# An antibody Fv against a Clostridiaceae PqqD family protein

The binder covers a face of this PqqD family protein where helices meet strands and loops, with acidic side chains scattered around nonpolar ones. All structures here are computed, and every change in binding is a prediction rather than a measurement.

Target sequence: MEVFSMVRNVYKRNILYRIRKLDNRNILFGPSHCLELNELALLIWNNLNGENNTEYLINLIQSQYEEIDKETIEKDILDFIEGLADKNIINACV

Starting Fv: VH: QVQLKQSGPGLVQPSQSLSITCTVSGFLLNLYVIHWVRQSPGKGLEWLGVIYDDGDKDYNTPFTSRLSINKDNSKSQVFFKMNSLQSNDTAIYYCARTSLVLYTYLAYWGQGTLVTVSA VL: DILLTQSPVILSVSPGERVSFSCRASQSIYDDLHWYQQRTNGSPRLLIKYANRLVDGIPSRFSGSGSGTDFTLSINSVESEDIADYYCQQGDQLPYTFGAGTKLELK

Predicted complex (target, then binder):
Amino acid sequence: MEVFSMVRNVYKRNILYRIRKLDNRNILFGPSHCLELNELALLIWNNLNGENNTEYLINLIQSQYEEIDKETIEKDILDFIEGLADKNIINACV
Amino acid sequence: QVQLKQSGPGLVQPSQSLSITCTVSGFLLNLYVIHWVRQSPGKGLEWLGVIYDDGDKDYNTPFTSRLSINKDNSKSQVFFKMNSLQSNDTAIYYCARTSLVLYTYLAYWGQGTLVTVSA
Amino acid sequence: DILLTQSPVILSVSPGERVSFSCRASQSIYDDLHWYQQRTNGSPRLLIKYANRLVDGIPSRFSGSGSGTDFTLSINSVESEDIADYYCQQGDQLPYTFGAGTKLELK
């Protein structure tokens, strides 16, 4: 799978996964995984709604963190999204 | 271009304190977490603790009473301090970063700091 | 704490041979198992993340498999540059823990 195809993919949260706050931490709970989200990860999660492609998400994040090189943060965002997809925490939309 | 550079090696007397500075480049400390790991002949690779993007911390239980991790986001520096060193604290100490907070693997490692606690 | 048991302690092979490294967890860690290479005088280098995901820039001769408690790192054709120590690490819960390592050497 090429990087360019990943940035055009649209992903949607698996409804079996939800956010809970525990001791001021944001915890993503589901049947197979329990993951702590920082504020950047939570922002990405909230925008994985089946409507926006990955390129849109990268640009949204970049606009809020203009001091970060786009290529650097793009790699980290794509790795995060791929990790969620591999765990079936999000699903690619057809 | 992600780099973690650690302050140099130390010779420490028993019961003294260890201080290591991890200076990072290529990313912002307010967006990523930094883990600390040491490697010793007796216990191999051993996770010591983490400082989160928001400054919160978790320490491995044996070290909670003597370990302090702090950071200065504007200077891109993480400060590792451990008190009351003993001979079995001789190790190479590493700072390391994940790709993002959710990932539980250590993608980028500092060069390591050899710390020797003499008798 | 989750114990990771690596076997064997030493692998001695000829160039071009296939090798496998074993890592077993004391309880299920799902796919939260990561593999590192450490060459003499070097820092650990991440090879495989989440049991089977090859890290960008790592040669395709490396692969990983397993889930739950039983995990394997494989090199399908060993090269001389692969001489190193190999470690597994679980990320399922704090404290993160590492195996004791497997040394790869050439005959």

Numbering runs sequentially along each chain. Binder residues are labelled heavy-chain or light-chain, and unlabelled residues belong to the target.

## Trial 1

The changes are heavy-chain L100→M / light-chain D31→G / light-chain D56→N. The leucine rests against L40 and D76, while the aspartates pair with K87 and graze K75, respectively. Predicted binding is diminished relative to the starting design. The variant cannot be placed reliably, but removing acids near target lysines may contribute.

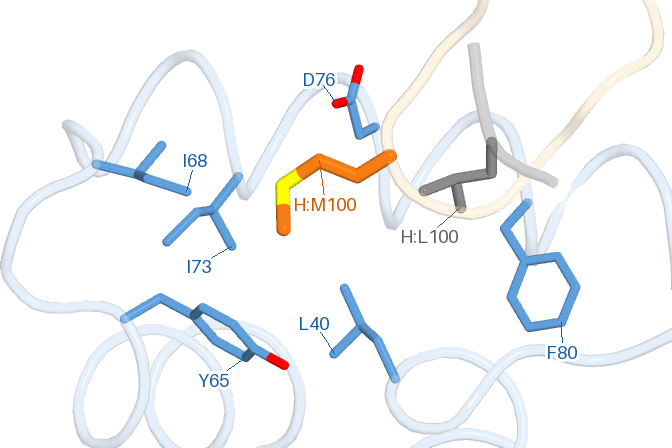
Heavy-chain L100→M near L40, I73, D76 and F80, with the old side chain gray, the new one orange and target residues blue. Dashes in these pictures mark polar contacts in a single prediction; the text goes by what most predictions agree on, which may be fewer bonds.

## Trial 2

Heavy-chain Y103→V replaces a tyrosine that lies against D79 and F80 and hydrogen-bonds to their backbone. With this change, predicted affinity falls. The binding arrangement is uncertain, though valine may be too short to fill the space.

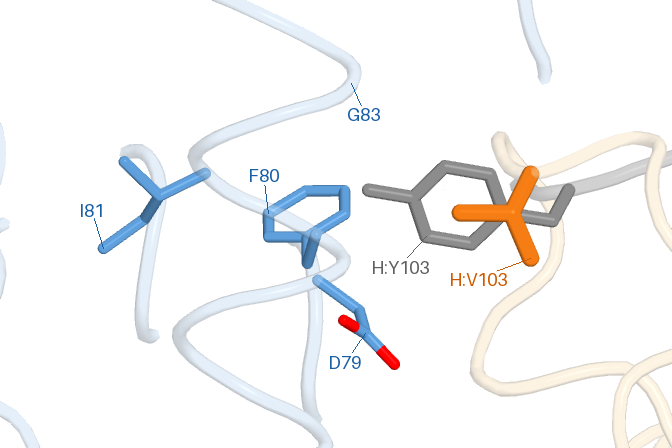
Heavy-chain Y103→V beside D79 and F80.

## Trial 3

The binder is modified through light-chain D31→F, at the salt bridge to K87, and its computed affinity drops. No dependable complex emerges. Phenylalanine cannot balance the lysine's charge, which is a likely cost.

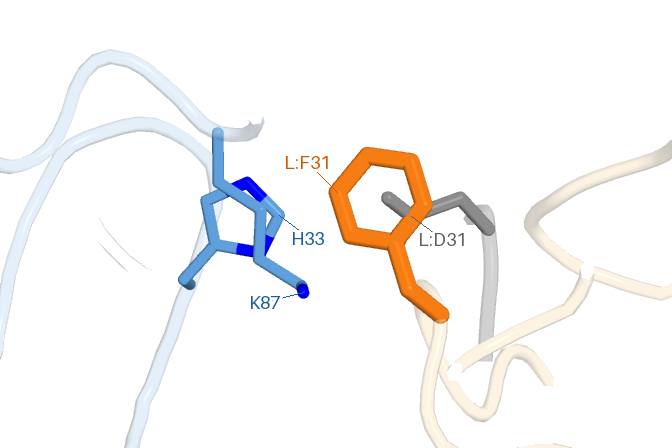
Light-chain D31→F with H33 and K87.

## Trial 4

In heavy-chain Y32→E / heavy-chain R97→F / light-chain Y30→R, the first two old residues hold D76 by a hydrogen bond and a salt bridge, and the third brushes S32. Modelled binding is weakened, with the geometry unresolved. Removing a positive charge and adding a negative one near D76 is plausibly unfavorable.

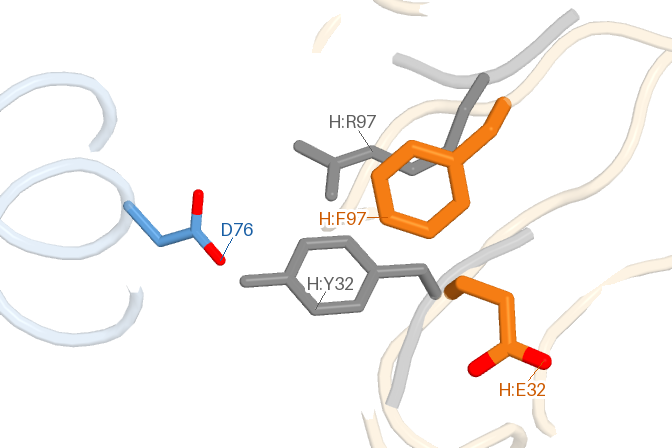
Heavy-chain Y32→E / heavy-chain R97→F around D76.

## Trial 5

Heavy-chain R97→N / heavy-chain L102→K / light-chain Y50→F alters the arginine paired with D76, a leucine against E36 and F80, and a tyrosine skimming K87. Expected affinity falls, and the new contacts are uncertain. Losing the ion pair or putting a charge beside F80 could each be responsible.

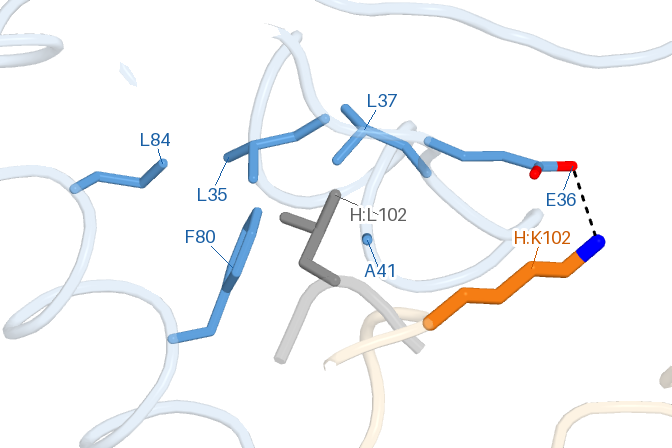
Heavy-chain L102→K near E36 and F80.

## Trial 6

Next comes heavy-chain L31→Y / heavy-chain Y103→D / light-chain D56→N. The old residues meet Y65 and I68, lie along D79 and F80, and graze K75, respectively. Predicted affinity declines. There is no trustworthy structure, but an aspartate near D79 might be repelled.

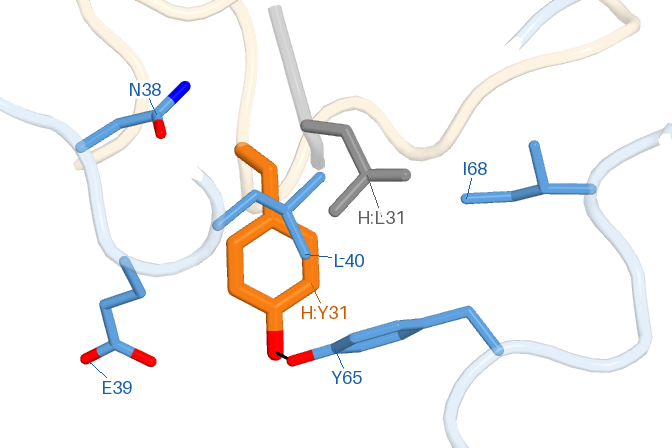
Heavy-chain L31→Y near Y65 and I68.

## Trial 7

Heavy-chain D53→E lengthens an acid that only brushes N38 and E39. Predicted binding is enhanced, and this becomes the best design so far.

The glutamate itself just grazes N38. Elsewhere, heavy-chain L100 gains I73 and heavy-chain Y103 reaches N38, while heavy-chain L28 loses I68. The benefit may come from this resettling of the loops.

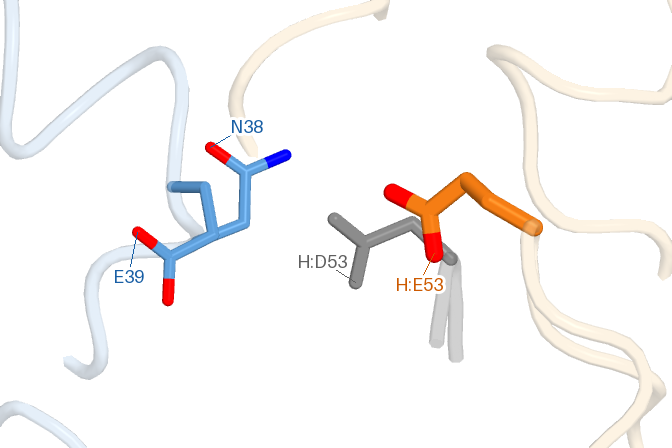
Heavy-chain D53→E beside N38 and E39.

## Trial 8

In heavy-chain G26→L / heavy-chain L31→T / light-chain R53→Q, the glycine has no lasting target contact, the leucine covers Y65 and I68, and the arginine pairs with D86. Computed affinity falls below that of the trial 7 design. The complex is poorly defined, so reduced nonpolar contact and the lost charge are only candidate causes.

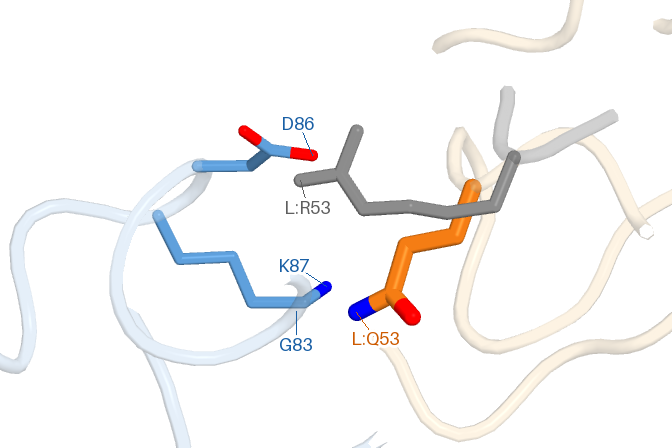
Light-chain R53→Q near D86 and K87.

## Trial 9

Heavy-chain S99→A / heavy-chain V101→D / heavy-chain Y103→L rewrites part of CDR-H3. The serine skims D76, the valine sits against L40 and F80, and the tyrosine now meets N38. Predicted affinity falls sharply. No reliable placement is found, though burying an acid against L40 and F80 would probably be costly.

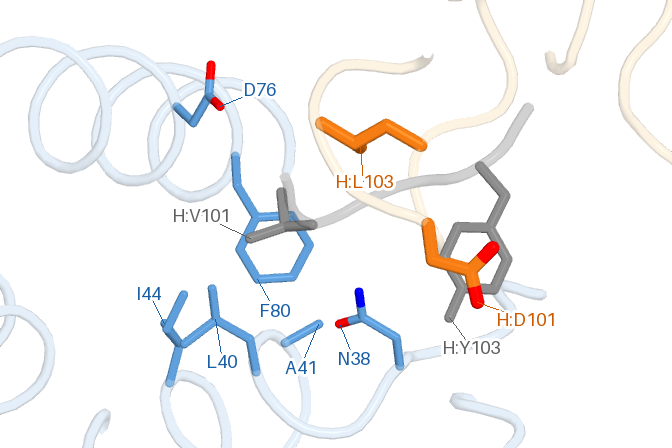
Heavy-chain V101→D / heavy-chain Y103→L near N38, L40 and F80, with the variant laid onto the earlier design's pose.

## Trial 10

In heavy-chain N30→S / heavy-chain D58→R / heavy-chain Y103→L, only the tyrosine starts with a steady target contact, at N38. Predicted binding is greatly enhanced, and all three changes are carried forward.

The arginine forms a salt bridge with D23, hydrogen-bonds to its backbone, and lies against R25 despite their like charges. The leucine touches E36 and N38, while the serine makes no steady contact. Heavy-chain V101 gains A41, and light-chain R53 loses its bridge to D86. The new hold on D23 is a plausible driver, but no variant isolates it.

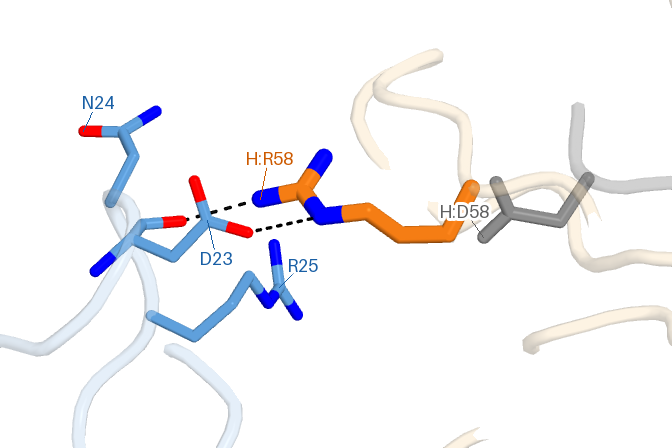
Heavy-chain D58→R with D23, N24 and R25.

## Trial 11

Heavy-chain L28→H / heavy-chain L31→W / light-chain D31→H replaces residues that touch E67, cover Y65 and I68, and pair with K87, respectively. With these changes, modelled affinity falls relative to the trial 10 design.

The heavy-chain histidine hydrogen-bonds to E67 and the light-chain one to D86, while the tryptophan keeps only Y65. The binder shifts, and heavy-chain R58 lets go of D23. The new hydrogen bonds apparently do not repay the lost salt bridges.

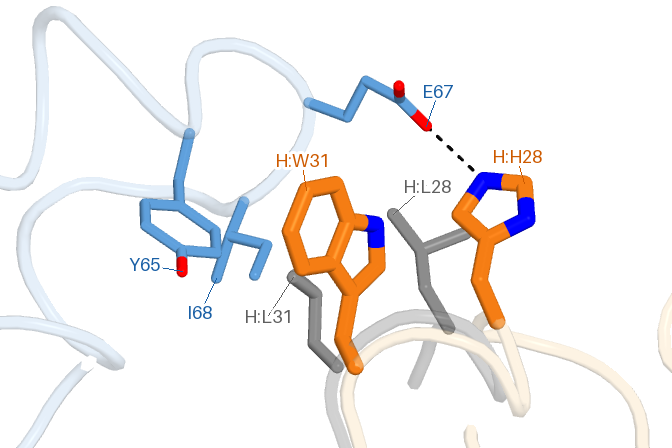
Heavy-chain L31→W / heavy-chain L28→H near Y65, E67 and I68.

## Trial 12

Heavy-chain V101→D is made alone, at a valine nestled against L40, A41 and F80. Expected affinity drops steeply.

The aspartate retains only F80, and the binder moves, gaining polar contacts elsewhere. A carboxylate probably gives up its water here with no partner to compensate. This change could also account for trial 9.

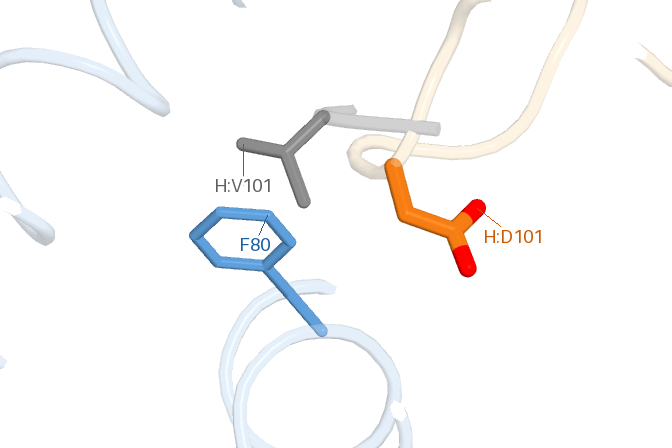
Heavy-chain V101→D beside F80, with the old binder laid onto the new pose.

## Trial 13

The changes are heavy-chain L100→V / heavy-chain T104→S / light-chain D32→N. The leucine touches L40 and D76 and makes backbone hydrogen bonds to N38 and D76. The threonine has no steady contact, and the aspartate grazes C34. Predicted binding is enhanced, giving a new best design so far.

The valine keeps the leucine's contacts and adds I73, the asparagine hydrogen-bonds to the C34 backbone, and the serine stays clear. A snugger fit and the amide's ability to donate a hydrogen bond may both help.

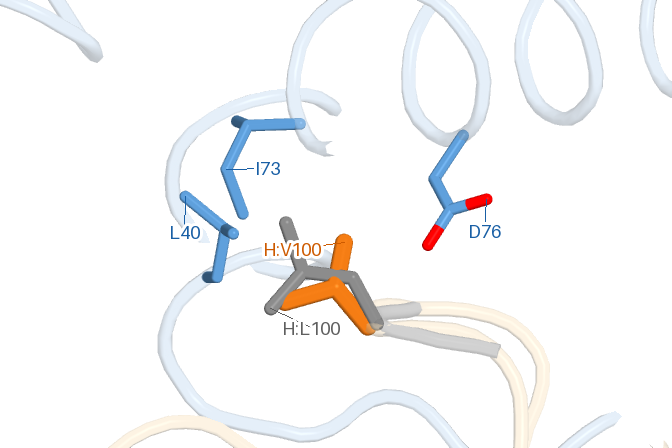
Heavy-chain L100→V among L40, I73 and D76.

## Trial 14

Heavy-chain T98→G / heavy-chain V100→L / heavy-chain V101→D alters a threonine with no steady contact and both valines beside L40, one reaching I73 and D76, the other A41 and F80. Computed affinity falls far below that of the trial 13 design.

The leucine trades I73 for F80, the aspartate keeps only F80, and heavy-chain L102 loses that ring. Given trial 12, the aspartate is the likeliest cause.

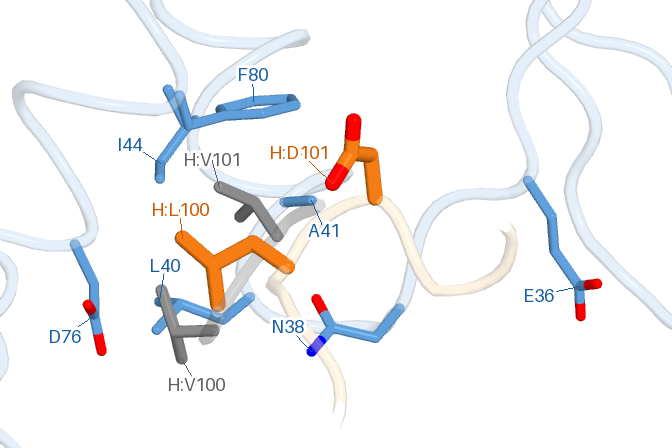
Heavy-chain V100→L / heavy-chain V101→D near L40, A41 and F80, with the old binder laid onto the new pose.

## Trial 15

The binder is modified through light-chain Y96→L, at a position with no steady target contact, and its predicted affinity falls.

The leucine makes no lasting contact either, so direct contacts do not explain the result. Heavy-chain E53 and heavy-chain V100 lose hydrogen bonds to N38 and D76, respectively, suggesting that the tyrosine supports the neighboring loops.

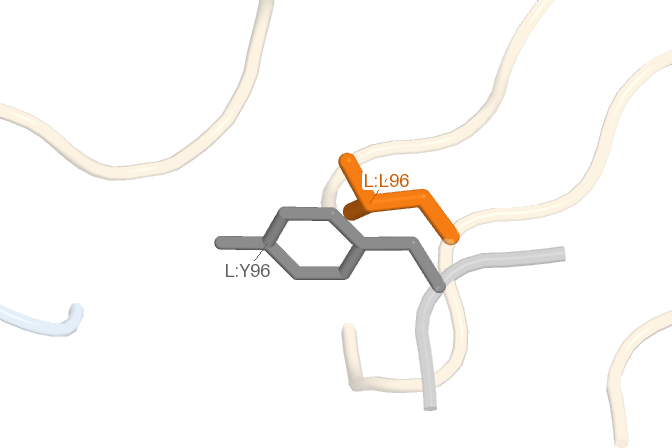
Light-chain Y96→L, with no target residue close enough to be drawn.

## Trial 16

Heavy-chain V101→D is now made alone on the trial 13 design, where the valine still meets L40, A41 and F80. Modelled binding is greatly diminished.

The aspartate keeps only F80 and sits near the like-charged D79, while heavy-chain E53 loses N38. Lost nonpolar contact, compounded here by repulsion, is the probable reason.

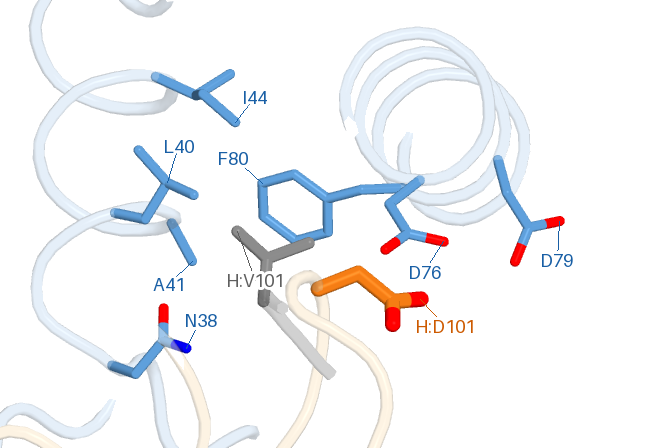
Heavy-chain V101→D near L40, A41, D79 and F80.

## What the target asks of a binder

The best design overall comes from trial 13, with a confidently modelled interface and predicted binding far better than at the start. It carries N30→S / D53→E / D58→R / L100→V / Y103→L / T104→S in the heavy chain and D32→N in the light chain.

Final Fv: VH: QVQLKQSGPGLVQPSQSLSITCTVSGFLLSLYVIHWVRQSPGKGLEWLGVIYEDGDKRYNTPFTSRLSINKDNSKSQVFFKMNSLQSNDTAIYYCARTSVVLLSYLAYWGQGTLVTVSA VL: DILLTQSPVILSVSPGERVSFSCRASQSIYDNLHWYQQRTNGSPRLLIKYANRLVDGIPSRFSGSGSGTDFTLSINSVESEDIADYYCQQGDQLPYTFGAGTKLELK

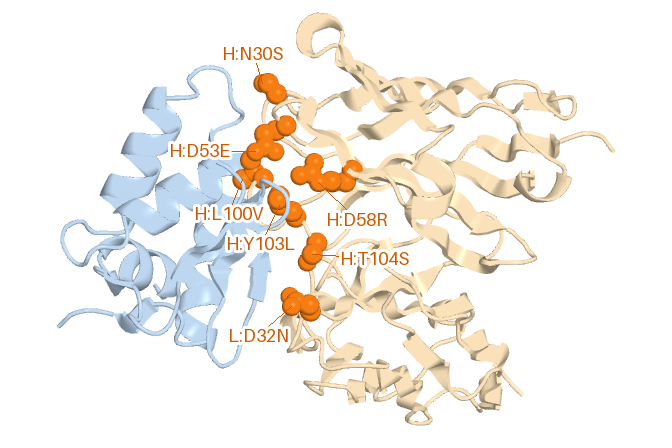
The final complex, with the target pale blue, the binder pale orange and side chains that differ from the start as orange spheres.

The predictions favor a nonpolar CDR-H3 over L40, A41, I73 and F80, with compact valines at heavy-chain 100 and 101 followed by leucines at 102 and 103. Heavy-chain L31 extends this cover to Y65 and I68. The evidence is strongest for V101, whose replacement is tested alone.

Around that core, they favor matched polar partners. Heavy-chain E53 meets N38, heavy-chain R58 pairs with D23, and heavy-chain D54 and D56 pair with R25. Light-chain D31 pairs with K87, light-chain K49 and R53 with D79, and light-chain N32 bonds to the C34 backbone. Several of these assignments rest only on grouped changes or modelled contacts.

Above all, the predictions argue against aspartate at heavy-chain 101, despite the many charged residues nearby. They also disfavor trading light-chain D31 for phenylalanine, shrinking heavy-chain 103 to valine, and replacing light-chain Y96 with leucine, even though that tyrosine makes no steady contact with the target.